Student: A tyrosine on one helix lies among the residues that this nanobody contacts on its target, a metal-dependent transcriptional regulator from Lachnospiraceae.

The target sequence is: MNITVSKENYLKAILHLKTKNGHVRAVDVAVALGVKKPSVSIAFRKLASGNLIRVHENHEVDLTENGYAIASKINDSYVTFKQFLCSIGVPEEVAEHDACRIEHYLSPESIKGIRGIMTRTAE

The starting binder is: QVQLVESGGGLVQPGGSLRLSCAASGSISSFLSVGWYRQAPGEQRESVASMYRDGYTNYADSVKGRFTISRDNAKNTVALQMNSLKPEDTAVYYCHAILAEDGYVRHYWGQGTQVTVSS

Predicted complex (target, then binder):
């Protein structure tokens, strides 16, 4: 099975690994995403050239402020959409699966609208 | 370097409430995010609640509706109001902050405060 890993998945993985372990290297990301290290190296070069990550001299990787904005937005989209689906009766396992697939495509306006509905119905 | 100091942990009965506080050495209005994580014995640290600079909040499914994160920029503190506590909420709670420094973001953690929910 061949899977294309988006730039957003790399940024999300870097954020998660930094939070969990305090440091991030290419091998950590390769394990987390199930991809080969050469693919990670290529992705890191593209992300760094786009000012989304910083690769330090010790080969540790951190998000820039721009990279963090993207990673946090994707995570927010995942959490919001999963919670919305659960609130309308979707089984949790299905909601997790669907939210994981859709998280990359939700606009800020759509997330705001979904939250508005959830607030009104929580009464 | 930013320092975070938690307080407010303790022992409480099921159904009870606690309010955790996190005092920050830097201005919290400049943080990209602030939040709370918890770690129970034998488990991985997990996100509980977070607040971004623009005020947007996220909560773990297990605490939604029971916990409320807030911040007080004048007092330079972040709080977690924990209501309807359950034994499953027993953990060490950590304050967490993210801010931009030197061209990238840095993560800061407090030392943790114990919350125990038992009869």
């Amino acid at each position: 099975m061949n899977i294309t890993v988006s730039k957003e998945n790399y940024l999300k993985a870097i954020l998660h690994l930094k939070t969990k372990n305090g440091h991030v290297r290419a091998v950590d990301v390769a394990v987390a995403l199930g991809v080969k290290k050469p693919s990670v190296s290529i992705a890191f070069r593209k992300l760094a050239s786009g000012n989304l990550i910083r690769v330090h001299e010790n080969h540790e990787v951190d998000l820039t402020e721009n990279g963090y904005a993207i990673a946090s937005k994707i995570n927010d989209s995942y959490v919001t959409f999963k919670q919305f689906l659960c609130s309308i009766g979707v089984p949790e396992e299905v909601a997790e699966h669907d939210a994981c697939r859709i998280e990359h495509y939700l606009s800020p306006e759509s997330i705001k609208g979904i939250r508005g509905i959830m607030t009104r119905t929580a009464e | 370097q930013v320092q975070l100091v938690e307080s407010g942990g303790g022992l409480v009965q099921p159904g009870g409430s606690l309010r955790l506080s996190c005092a920050a050495s830097g201005s919290i209005s400049s943080f990209l995010s602030v939040g709370w994580y918890r770690q129970a014995p034998g488990e991985q640290r997990e996100s509980v609640a977070s607040m971004y600079r623009d005020g947007y909040t996220n909560y773990a499914d297990s605490v939604k509706g029971r916990f409320t994160i807030s911040r007080d920029n004048a007092k330079n503190t972040v709080a977690l109001q924990m209501n309807s506590l359950k034994p499953e909420d027993t953990a060490v709670y950590y304050c967490h902050a993210i801010l931009a420094e030197d061209g990238y973001v840095r993560h800061y953690w407090g030392q943790g405060t114990q919350v125990t929910v038992s009869s």

How do they meet?

Tutor: Every structure and outcome here is a computational prediction, not a measurement. Numbered sequentially along each chain, without an antibody scheme, that tyrosine is target Y68. Binder L32, I98 and V105 pack against it, and S33 hydrogen-bonds to it. CDR3 also reaches the target's strands, while CDR2 and the framework meet its helices. This design is our first incumbent.

Student: True or false: the replacement Y52L would cost the binder some binding.

Tutor: True, the predicted loss is large. Binder Y52, in CDR2, only grazes target Y68 and S72, yet the leucine mutant cannot be placed reliably. Such light contacts do not explain the loss; perhaps the ring supports the loop's shape.

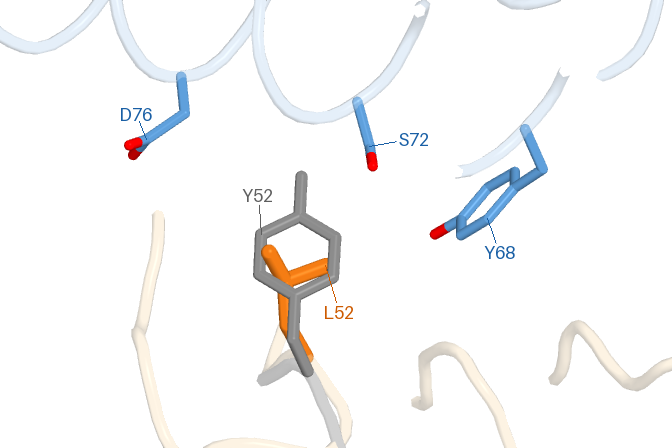
Y52L is shown with the old side chain in gray, the new one in orange, and target Y68, S72 and D76 in blue. Here and below, any dashes link polar atoms that lie close in one sampled model; some don't hold up in repeat predictions, and the text doesn't count them.

Student: Would Y59F bind any differently from the incumbent?

Tutor: No, essentially no differently in the prediction, so the incumbent stays. Either residue hydrogen-bonds to target Q83 through its backbone, which probably makes the tyrosine hydroxyl dispensable.

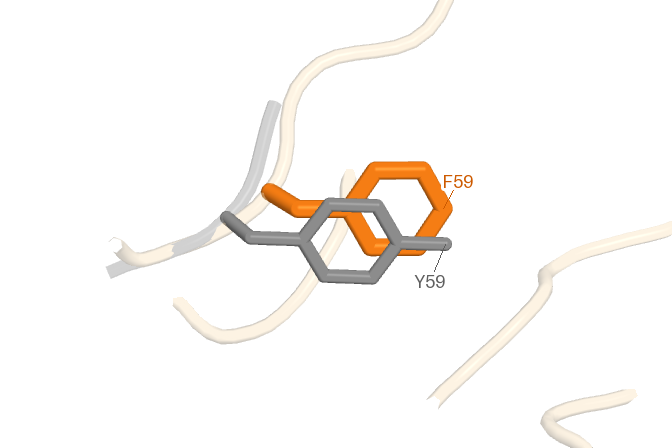
The binder's Y59F replacement is seen up close.

Student: Does R53W+D102R make the binder stick better?

Tutor: No, predicted binding is far worse. Binder R53 forms a salt bridge with target E65, and the backbone of binder D102 hydrogen-bonds to target R54. The mutant has no trustworthy pose. Removing the bridge or bringing a positive charge near R54 could each hurt, but their effects are not separated.

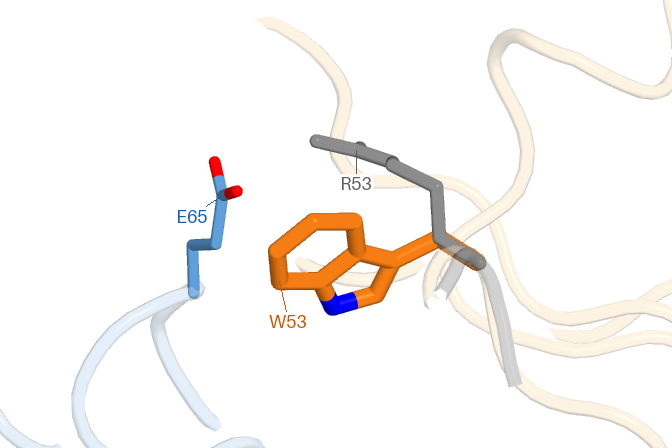
R53W appears beside target E65, with the mutant laid onto the incumbent's pose.

Student: What verdict would you give Y59R+G103H?

Tutor: Unfavourable; modelled binding falls sharply. Binder Y59 has its backbone bond to target Q83, and G103 in CDR3 brushes target R54 and T64. With both replaced, no dependable arrangement emerges. Glycine may permit a turn that histidine resists, though the arginine could also be responsible.

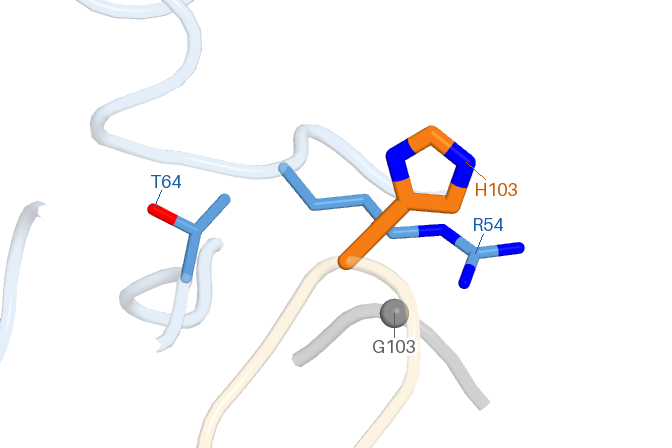
G103H is overlaid on the incumbent's pose near target R54 and T64.

Student: True or false: L32D+V105T would cost some binding.

Tutor: True, binding is predicted to weaken. Binder L32, in CDR1, rests against target E65 and Y68. Binder V105 pairs backbone to backbone with target L63 and packs against L63 and Y68. The mutant sits differently, with D32 hardly reaching Y68 and T105 holding no steady contact. Both replacements add polarity, which plausibly suits this aromatic patch poorly.

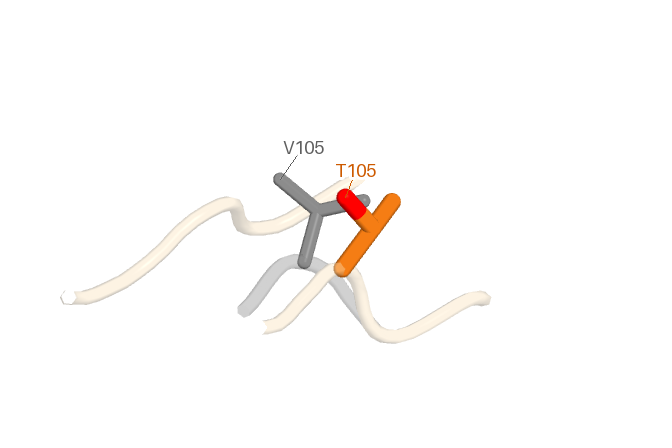
V105T is shown with the incumbent laid onto the mutant's pose.

Student: Would R53S+V105L leave binding any different?

Tutor: Yes, it is expected to be much weaker, and the binder's placement becomes uncertain. Serine cannot keep the salt bridge to target E65, and leucine may be too bulky where valine lies against target L63. Either could account for the result.

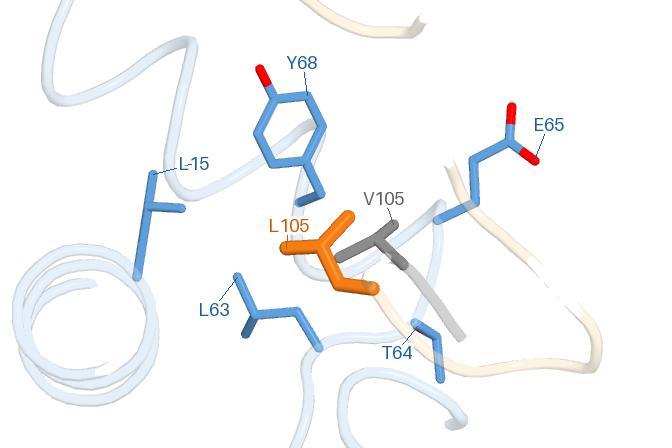
V105L is overlaid on the incumbent's pose among target L15, L63, T64, E65 and Y68.

Student: Does Y104H improve the binder's hold?

Tutor: No, the computed hold is far worse. Binder Y104 lies across target R54, H56 and D62 on the strands, whereas histidine yields no convincing pose. I infer that a smaller, more polar ring covers this surface poorly.

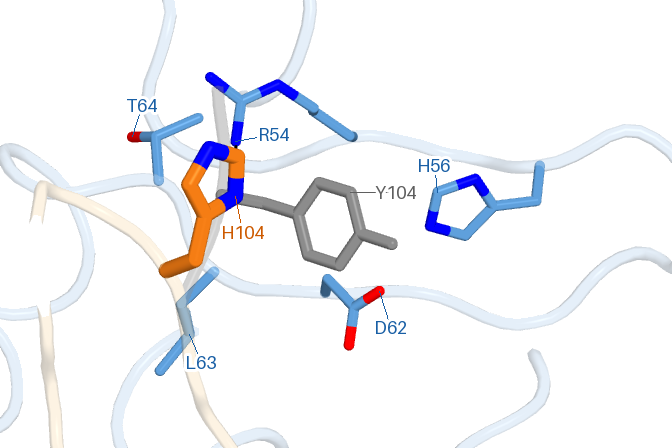
Y104H is shown with target R54, H56, D62, L63 and T64.

Student: What is your verdict on H107N?

Tutor: Unfavourable; predicted binding drops steeply. Binder H107, in CDR3, leans on target K18 and T19, and the mutant cannot be positioned with confidence. Asparagine can still form hydrogen bonds, but may lack the ring's packing surface.

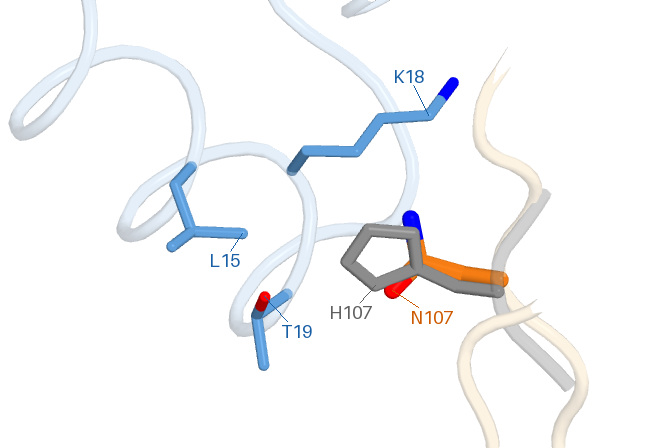
H107N is shown near target L15, K18 and T19.

Student: True or false: H107E would sacrifice binding.

Tutor: True, a great deal in the prediction. Glutamate might seem a partner for target K18, but no reliable pose replaces the histidine's packing. Together, the two mutants suggest that shape matters more here than an opposite charge.

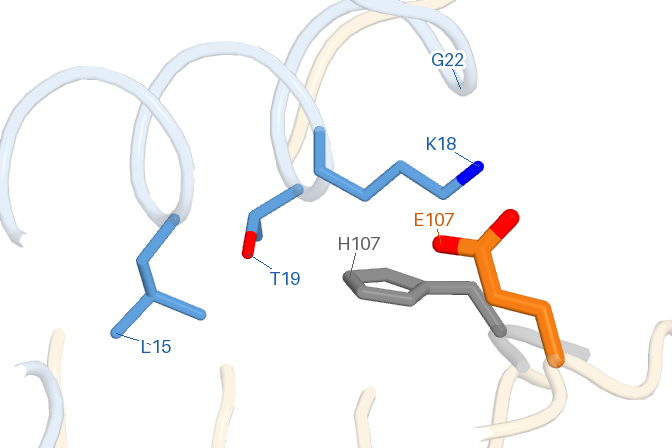
H107E is shown near target L15, K18, T19 and G22.

Student: Would I98P+Y104H bind differently from the incumbent?

Tutor: Yes, far more weakly, as modelled. Binder I98 contacts target Y68 and binder Y104 covers the strands, but the mutant's placement is unresolved. Y104H does similar damage alone, so this says little about proline.

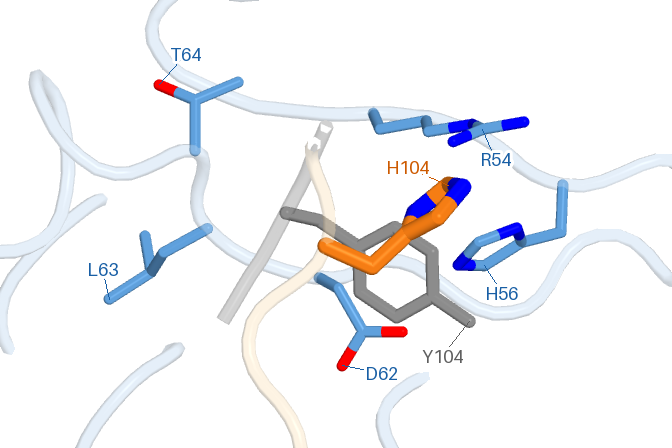
Y104H from the double mutant is overlaid on the incumbent's pose beside target R54, H56, D62, L63 and T64.

Student: Does I98P alone make the binder stick better?

Tutor: Yes, predicted binding improves, and this mutant becomes the incumbent. Proline keeps the packing against target Y68. Elsewhere, binder Y56, V105 and H107 stop packing against target D76, L63 and T19, respectively, so these contacts do not explain the gain. Proline restricts the backbone and may hold the base of CDR3 in a useful shape.

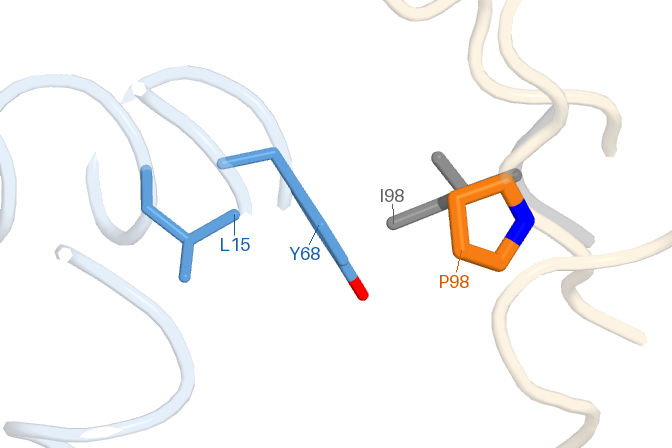
I98P is shown with target L15 and Y68.

Student: What verdict does adding Y52F+Y56H get?

Tutor: Favourable; computed binding goes up, and both replacements join I98P in the incumbent. In the I98P design, binder Y52 packs against and hydrogen-bonds to target D76, while binder Y56 rests on target R115. Afterwards, F52 has no steady contact, and binder H56 takes over both interactions with D76 while still touching R115. That handover may help, though neither replacement can be credited alone. Unlike leucine, F52 also preserves an aromatic ring.

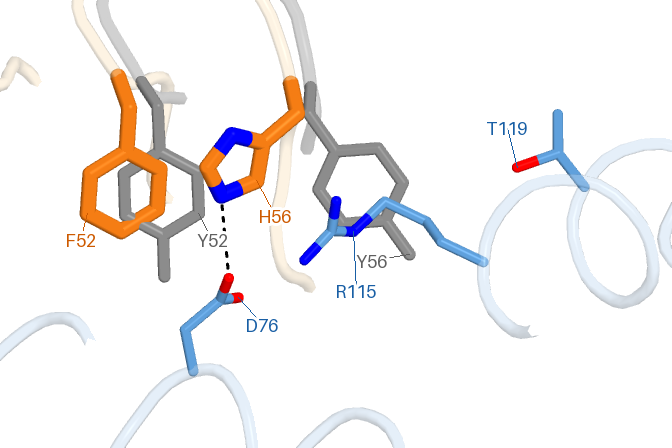
Y52F+Y56H is shown with target D76, R115 and T119.

Student: True or false: L32E+A100T would cost this incumbent binding.

Tutor: True, the expected loss is large. Binder L32 packs against target E65 and Y68, and binder A100 against E65. The mutant has no credible pose. The new glutamate may repel E65, or threonine may crowd it.

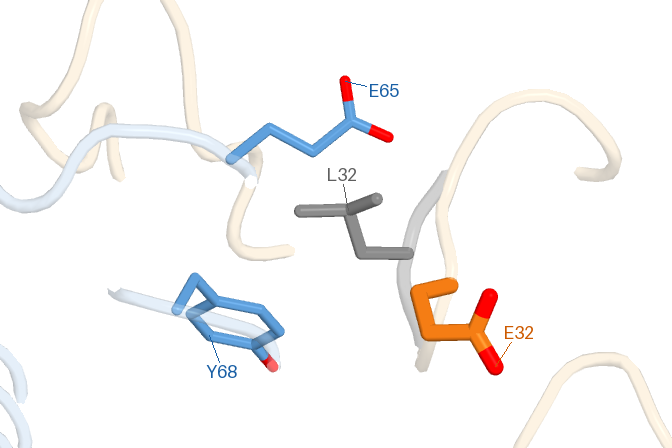
L32E is overlaid on the incumbent's pose beside target E65 and Y68.

Student: Would L32M+D102Y change how it binds?

Tutor: Yes, it is predicted to bind much more weakly. The incumbent has L32 against target E65 and Y68 and the D102 backbone bonded to target R54; the mutant is too uncertain to assign contacts. Methionine is still hydrophobic, so leucine's shape may matter, or tyrosine may disturb CDR3.

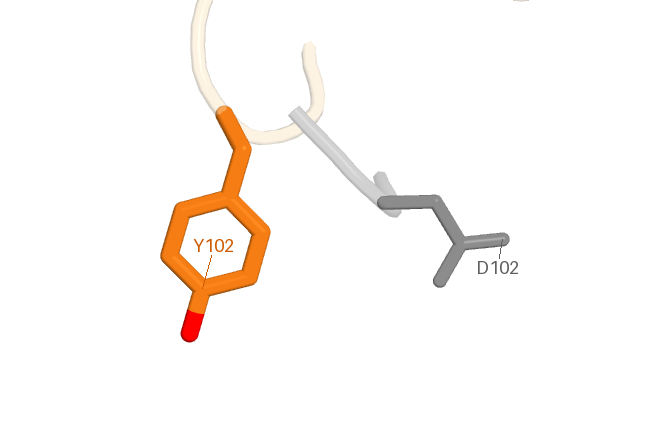
D102Y is shown with the mutant laid onto the incumbent's pose.

Student: In your view, does N58Q+Y104I make it stick better?

Tutor: Yes, modelled binding improves, and the incumbent takes both replacements. Binder N58 hydrogen-bonds to target D76. The longer Q58 keeps that bond, adds one to the D76 backbone, and packs against D76 and V79. Binder I104 retains the packing on target R54 and D62, but not on target H56. Elsewhere, binder L32 leaves target E65, binder S33 loses its bond to target Y68, and binder H56 stops packing against D76. Glutamine's reach may outweigh these losses, but neither replacement is isolated. Given Y104H, position 104 seems to need hydrophobic bulk more than a ring.

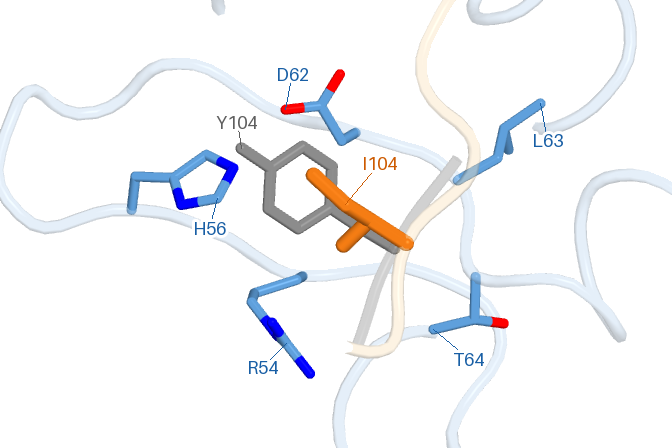
Y104I is shown with target R54, H56, D62, L63 and T64.

Student: Which design is best overall?

Tutor: The one carrying Y52F+Y56H+N58Q+I98P+Y104I. It is predicted to bind far better than the start, with a confidently modelled interface.

Its sequence is: QVQLVESGGGLVQPGGSLRLSCAASGSISSFLSVGWYRQAPGEQRESVASMFRDGHTQYADSVKGRFTISRDNAKNTVALQMNSLKPEDTAVYYCHAPLAEDGIVRHYWGQGTQVTVSS

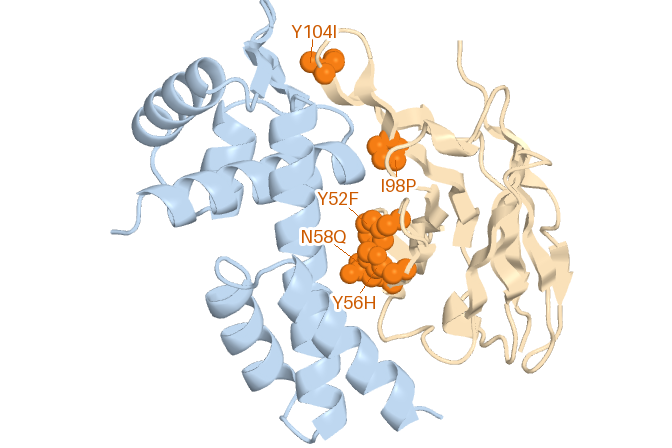
The final complex shows the target in pale blue and the binder in pale orange, with side chains that differ from the start as orange spheres.

Student: What does this target want from a binder?

Tutor: The predictions favor nonpolar packing around target Y68, from binder L32, P98 and V105. Along the strands, they favor a hydrophobic side chain at binder 104, with backbone bonds from binder D102 and V105 to target R54 and L63. Target D76 suits hydrogen-bond donors such as binder H56 and Q58, and target K18 suits the ring of binder H107.

Further out, binder Y59, D61 and K64 hydrogen-bond to target Q83, with phenylalanine serving equally at 59. D61 also forms a salt bridge with target K82, and framework Y37 and W109 rest on target T19.

The predictions argue against leucine at binder 52, histidine at 104, and asparagine or glutamate at 107. Less certainly, because those replacements come in pairs, they discourage acids at 32, losing R53, and disturbing A100, D102, G103 or V105.